User: What is the target, and where does the binder sit?

The target sequence: MKLGILADAHGNLAAFERALTELADEADEVLVAGDAFSDHRFSNEIVKLIRCAGAHYVLGNHELSFLSPANARARESSRVSRLELDFVSRAPTELRVRLGGMRVLMVHGSPWPPYGRYLDPGSPEFDHADELDADLVVLGHTHLPMARRVRGTLVVNPGSVGMSDQPGLGDSVGYALADTGSGEVSFRTFPNPRRAS

The starting minibinder: MSKKKFTEEEIKELPEKVARKIYIAVFKWKRRYPNSPSSKELLEVALFLHKFFVRKELEKNKDKMTPGQIDLFRKFAEELFDKALEEISR

Structure prediction before any mutation:
């Protein structure tokens, strides 16, 4: 089974649409590891794509901030779809699902407390990833692509599909493909349509 | 850019590709939400995916199409969508 893995779109609709269109040809399931939009600019379009495509979705820190009391006025805007807001409000912060024989754990920031922290690719916490009762761990948040294998547990961060804001990545955005049969992970990148290079 | 436009058979293949993508995506959606697909929700999802994939296919191929071929693509896409919706609704 091939899994398309996206994270951190941050309202970049053109990039998200391209990734989802490419994955429609190659992936059996799609995983979205949070931050689909920015916390004060809800994206009806990205949320509708996630919902209508039947993607697996967890809330990132931007979704949680948007749902907080501090953003009550932003949520009441007539520009925000009630249907799409309801979908986001029901989404989990952690997802456990079996896909293609793999036990998948998906979170946005960290599977360990504090759950909202950044786990860079070199983080020593990943040395314990095999203790998470999962075959595949998916996260985002750092905007840094990563694939690590820890004693039979595969850890994947697809990087950001919408933000080209990390040093050494230029203007590239992208997503990951994981094969649950082989355990192989590939990263797909393309120029960020939001920024001229 | 190629000067050659699509043939009539090639124009028919593009709507078939769109219809297959819609069928697969709606099937995945029904599997994700097995307890609640009302006929209205199913129609909304199918129509949204149809509009999305038709637009993306046109954006990709518009430079290879005459205005008449674009009209033909839209016509065939609508015909195949109606058929796919009947199959999905069973």
């Amino acid at each position: 089974m091939k899994l398309g893995i996206l994270a951190d779109a941050h309202g970049n609709l053109a990039a998200f649409e391209r990734a989802l269109t490419e994955l429609a040809d190659e992936a059996d399931e799609v995983l979205v590891a949070g931050d689909a939009f920015s916390d004060h600019r809800f994206s009806n379009e990205i949320v509708k794509l996630i919902r209508c495509a039947g993607a697996h979705y967890v809330l990132g820190n931007h979704e949680l901030s948007f749902l907080s009391p501090a953003n009550a006025r932003a949520r009441e805007s007539s520009r925000v779809s009630r249907l799409e807001l309801d979908f986001v409000s029901r989404a989990p912060t952690e997802l456990r699902v079996r896909l293609g024989g793999m036990r998948v754990l998906m979170v946005h920031g960290s599977p360990w407390p504090p759950y909202g922290r950044y786990l860079d690719p070199g983080s020593p916490e990943f040395d314990h990833a095999d203790e998470l009762d999962a075959d595949l761990v998916v996260l985002g948040h750092t905007h840094l692509p990563m694939a690590r294998r820890v004693r039979g547990t595969l850890v994947v961060n697809p990087g950001s599909v919408g933000m080209s804001d990390q040093p050494g990545l230029g203007d590239s955005v992208g997503y990951a493909l994981a094969d649950t049969g082989s355990g192989e992970v590939s990263f797909r990148t393309f120029p960020n349509p939001r920024r001229a290079s | 850019m190629s000067k050659k436009k699509f043939t009539e058979e090639e124009i028919k293949e593009l709507p078939e590709k769109v219809a297959r993508k819609i069928y697969i995506a709606v099937f995945k959606w029904k599997r994700r939400y097995p307890n609640s697909p009302s006929s209205k929700e199913l129609l909304e999802v199918a129509l949204f995916l149809h509009k999305f994939f038709v637009r993306k296919e046109l954006e990709k191929n518009k430079d290879k199409m005459t205005p008449g071929q674009i009209d033909l693509f839209r016509k065939f896409a609508e015909e195949l969508f109606d058929k796919a919706l009947e199959e999905i609704s069973r």

Expert: The target is a phosphoesterase from Pseudonocardiaceae. The binder's first two helices lie against a site combining acidic target residues (E17, D25, D28, E29) with nonpolar ones (A24, L49, C52). All structures and outcomes here are computed predictions, and real binding may differ.

User: Starting from that binder as the incumbent, is the K56M variant predicted to bind more strongly?

Expert: Yes, it appears to, and it becomes the incumbent. In the second helix, lysine's salt bridge to target E17 gives way to methionine packing against target E17 and T21. Binder F52 also reaches target L20. With binder R55 already pairing with that glutamate, nonpolar contact may be worth more than a second charge.

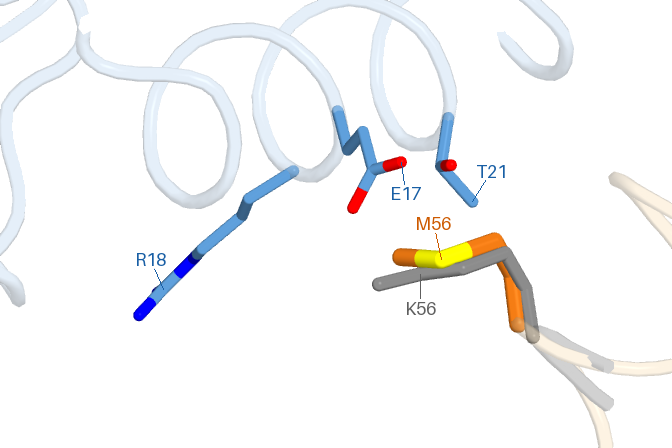
K56M beside target E17, R18 and T21, with the old side chain gray, the new one orange and target residues blue. In every panel, a dashed line is a polar contact in that particular model; only those that persist from model to model count as bonds in the text.

User: Would a variant with K21Q, K28E and F53L be preferred over the incumbent?

Expert: No, the incumbent is predicted to bind far better, and the variant cannot be placed reliably. The original residues pair with target D25, hydrogen-bond to the backbone of target A27 and D28, and rest on target A24, respectively. Glutamate near target D28 could be repelled, but no single swap can be blamed.

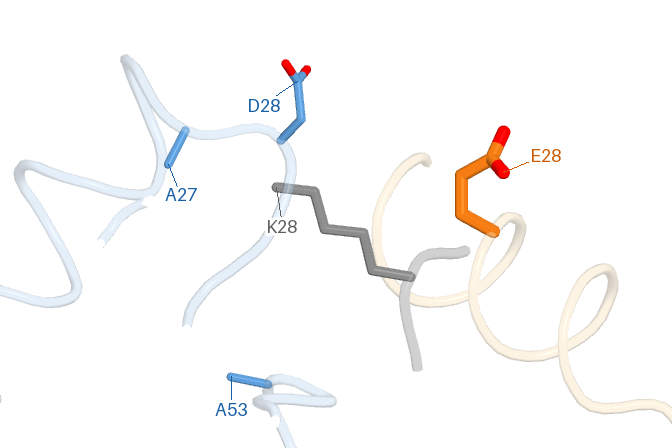
K28E laid onto the earlier design's pose, near target A27, D28 and A53.

User: Suppose K28A alone were introduced. What would happen to binding?

Expert: It would likely improve, so this swap is kept. Alanine gives up lysine's backbone hydrogen bonds and only grazes target D28, A53 and G54. Binder K21 trades its salt bridge for packing on target A24 and D25, while binder W29 trades a hydrogen bond to target R51 for contact with target G54. A small residue may let the first helix settle better.

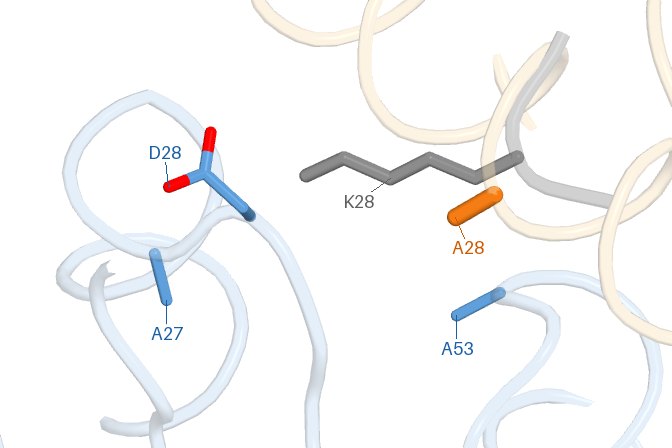
K28A beside target A27, D28 and A53.

User: Is the A28Q variant predicted to bind more strongly?

Expert: No, it appears to bind far more weakly. Glutamine hydrogen-bonds to the backbone of target D28, but binder R31 loses its own bond there, and binder W29 leaves target G54. The longer side chain may crowd its neighbors.

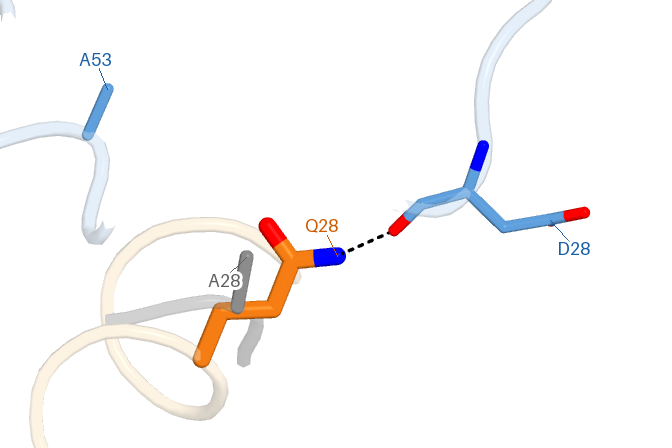
A28Q beside target D28 and A53.

User: Would Y33H be preferred over the incumbent?

Expert: No, neither is predicted to bind better, so the incumbent stays. This loop tyrosine lies against target F87, whereas histidine finds no lasting partner. Binder R31 loses its backbone bond, but binder K21 and R32 gain salt bridges, perhaps compensating.

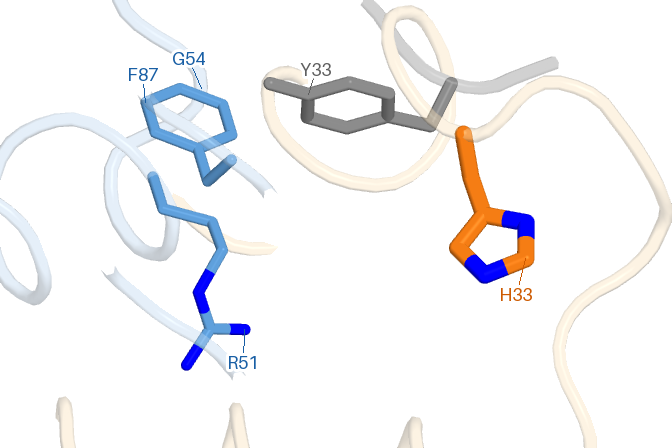
Y33H near target R51, G54 and F87.

User: Suppose F53A were introduced. What would happen?

Expert: Binding would probably weaken sharply, with no dependable pose remaining. The phenylalanine covers target A24 from the second helix, and a methyl group presumably cannot fill that space.

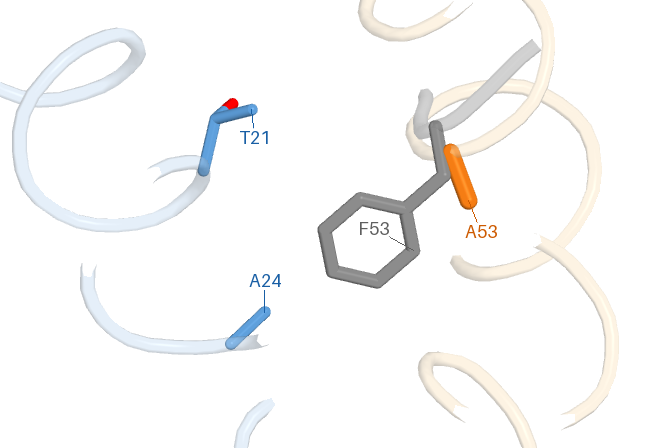
F53A near target T21 and A24.

User: Is a variant with K17R, R31K and E79K predicted to bind more strongly?

Expert: No, it appears much weaker. Binder K31 keeps the salt bridge to target E29 but lacks arginine's bond to the backbone of target D28. Binder R17 just brushes target D25, and position 79 stays off the interface. Binder W29 also loses target G54. Position 31 is a plausible culprit, though the swaps are not separated here.

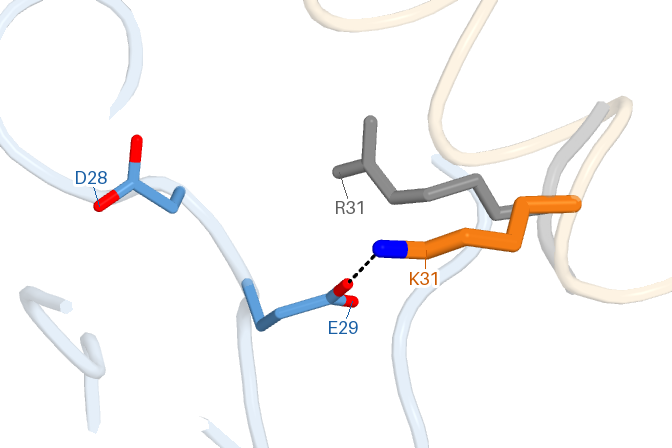
R31K beside target D28 and E29.

User: Would R31V be preferred over the incumbent?

Expert: No, the incumbent is predicted to bind far better. Valine, short and uncharged, makes neither the salt bridge to target E29 nor the bond to target D28. This acidic edge seems to suit a long, positive side chain.

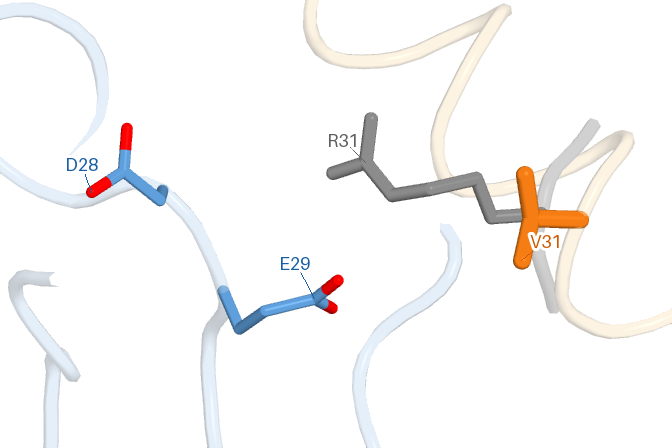
R31V near target D28 and E29.

User: Suppose K21R, L49Y and R55K were introduced together. What then?

Expert: Binding would probably weaken greatly, and no convincing pose emerges. In the incumbent, binder K21 lies on target A24 and D25, binder L49 on target C52, and binder R55 pairs with target E17. Tyrosine might be too bulky against the cysteine, but that is only a guess.

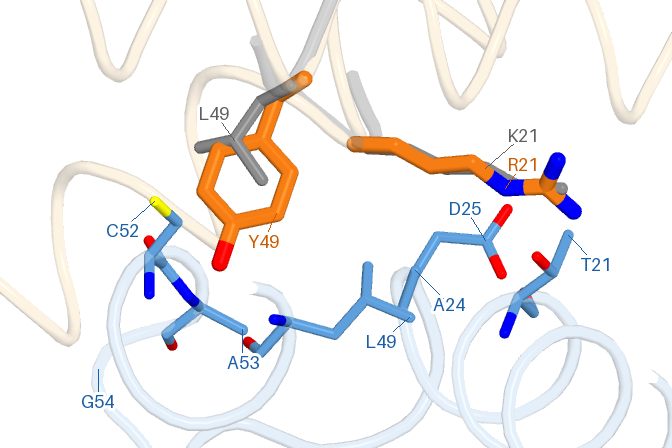
K21R and L49Y laid onto the earlier design's pose, near target T21, A24, D25, L49 and C52.

User: Is a variant with K17R, A25F and W29F predicted to bind more strongly?

Expert: Yes, it appears to, and all three swaps enter the incumbent. Where alanine hardly reaches target C52 and A53, binder F25 nestles against target L20, A24, V30 and A53. Binder F29 lies on target R51 and C52, in place of tryptophan's contacts with C52 and G54. Binder R17 has no stable partner. Elsewhere, binder K21 regains its salt bridge and binder F53 adds target T21. Filling a nonpolar hollow is a plausible explanation, but the credit belongs to the set.

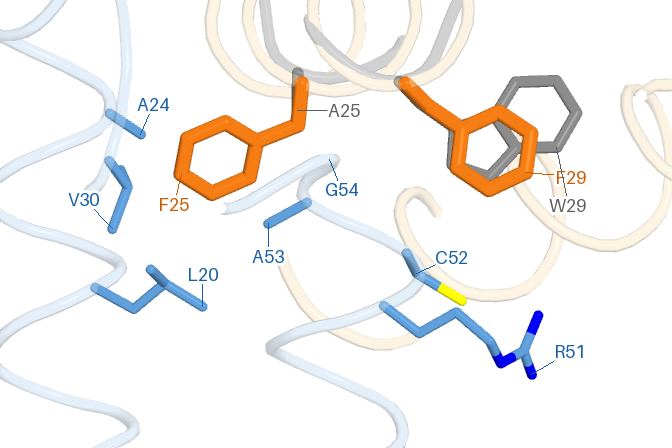
A25F and W29F among target L20, A24, V30, R51, C52 and A53.

User: Would A28Q be preferred over this new incumbent?

Expert: No, the incumbent is predicted to bind better. Glutamine touches target G54 and again bonds to the backbone of target D28, while binder R31 loses that bond and binder F53 leaves target T21. The new hydrogen bond apparently does not repay the disturbance.

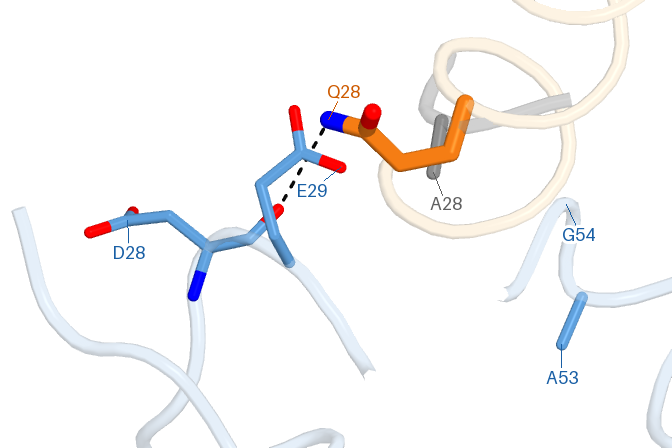
A28Q beside target D28, E29, A53 and G54.

User: Suppose I24L were introduced. What would happen?

Expert: Probably little change in binding, so isoleucine stays. It skims target A24 and A27, whereas leucine packs against target A24 and D28. Binder R31 loses its backbone bond, which may offset the closer fit.

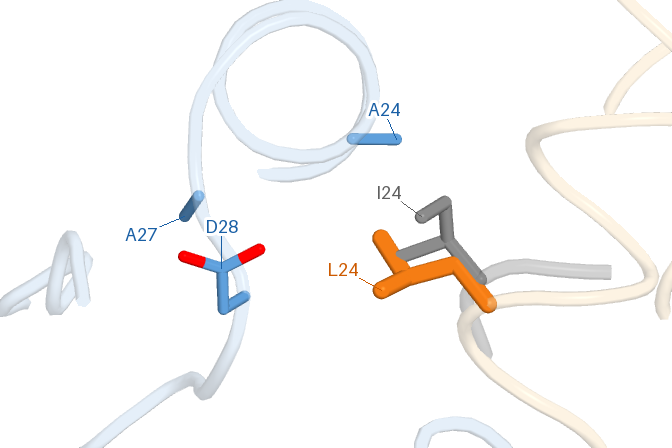
I24L beside target A24, A27 and D28.

User: Is R55K alone predicted to bind more strongly?

Expert: No, it appears comparable and is not kept. Both residues form the salt bridge to target E17, suggesting that either positive group serves.

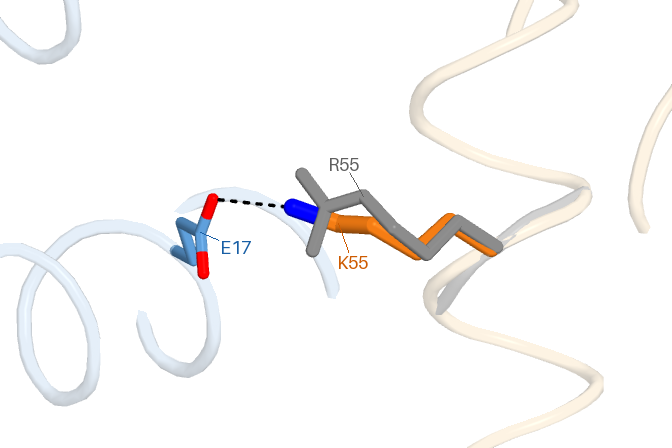
R55K beside target E17.

User: Would K64R be preferred over the incumbent?

Expert: No, neither is expected to bind better, and lysine stays. This loop position makes no persistent target contact with either residue.

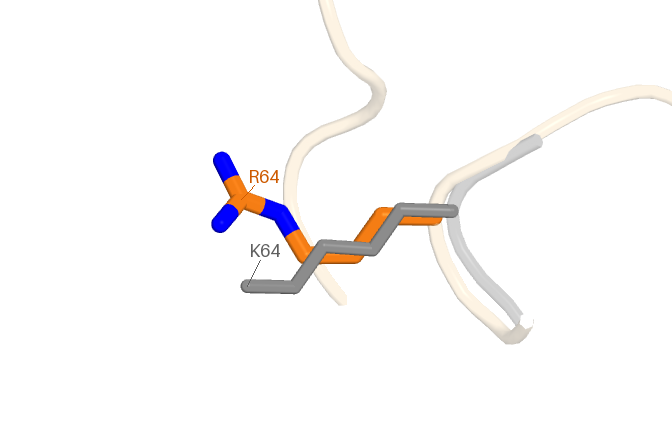
K64R, with no target residue close enough to be drawn.

User: Suppose F48L were introduced. What would happen?

Expert: Binding would probably weaken a great deal. The binder's phenylalanine spans target K48, L49 and C52. Leucine misses target L49, and the binder's own L49 loses target C52. The broad ring seems to support this whole nonpolar cluster.

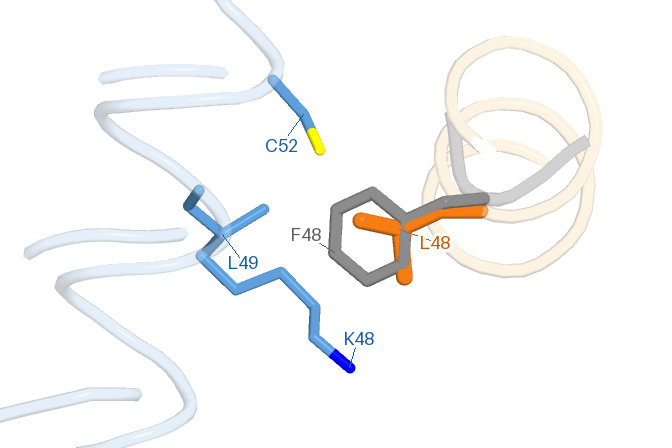
F48L beside target K48, L49 and C52.

User: Is R31K alone predicted to bind more strongly?

Expert: No, it appears to bind more weakly. Lysine scarcely reaches target E29 and makes no bond to target D28, while binder F53 loses target T21. Charge alone seems insufficient, perhaps because arginine's branched tip can serve two partners at once.

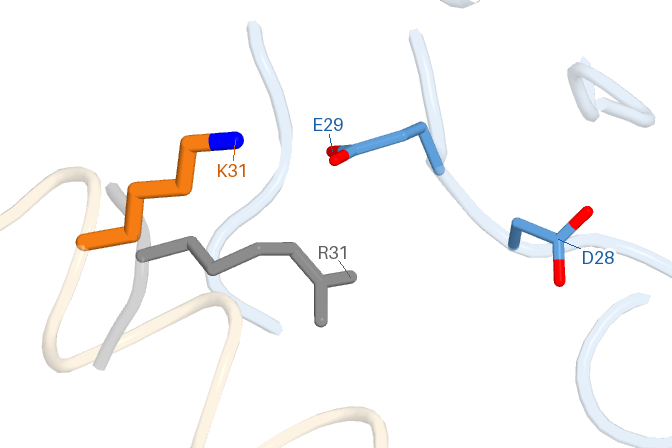
R31K near target D28 and E29.

User: Would F25W be preferred over the incumbent?

Expert: No, the incumbent is predicted to bind better. Tryptophan keeps target L20, A24 and A53 but misses V30. Binder R31 loses its backbone bond and binder F53 leaves target T21, suggesting that the larger ring fits the hollow poorly.

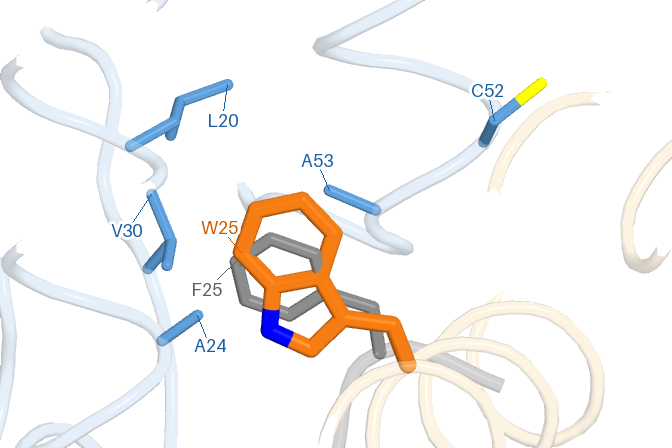
F25W among target L20, A24, V30, C52 and A53.

User: Suppose A28M were introduced. What would happen?

Expert: Binding would probably weaken. Methionine presses on target D28 and E29, which alanine only brushes, yet binder F25 loses target V30. Since lysine and glutamine also trail alanine, the likely problem is size.

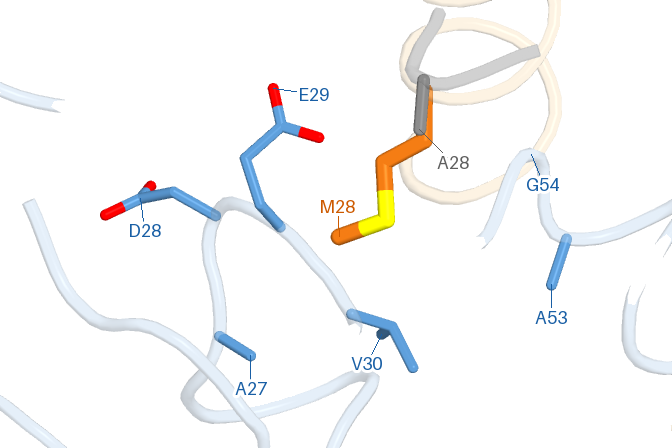
A28M near target D28, E29, V30, A53 and G54.

User: Which design comes out best overall?

Expert: The incumbent carrying K17R, A25F, K28A, W29F and K56M. It is predicted to bind far better than the starting design, with a confidently modelled interface.

Its sequence: MSKKKFTEEEIKELPERVARKIYIFVFAFKRRYPNSPSSKELLEVALFLHKFFVRMELEKNKDKMTPGQIDLFRKFAEELFDKALEEISR

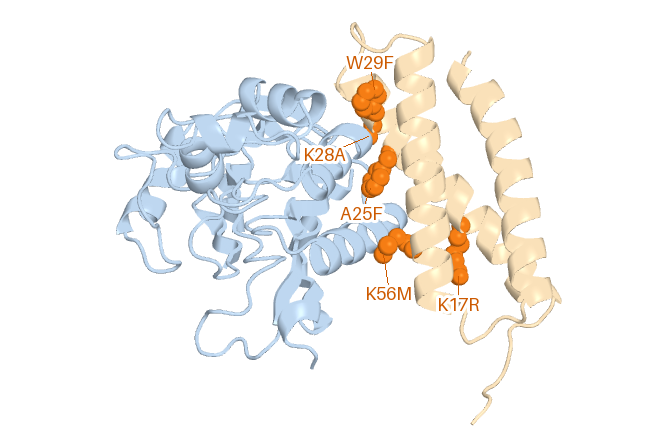
The final complex, with the target pale blue, the binder pale orange and side chains that differ from the start as orange spheres.

User: What does this target want from a binder?

Expert: The predictions favor a nonpolar center bordered by positive charges. Phenylalanine is preferred at binder position 48, over target K48, L49 and C52, and at 53, over target T21 and A24. At 25 it suits the hollow around target L20 and V30 better than tryptophan. Binder F29, V45, L49 and F52 complete the center, though none is varied alone.

Around the edge, the predictions favor arginine at binder position 31 for target D28 and E29, either arginine or lysine at 55 for target E17, and methionine over lysine at 56. Binder K21 pairs with target D25, and binder R32 bonds to target H56. Binder position 28 does best with alanine, while the swaps tried at 24, 33 and 64 change little.

The changes to avoid are long side chains at binder position 28, smaller ones at 48 or 53, a bigger ring at 25, and lysine or valine at 31.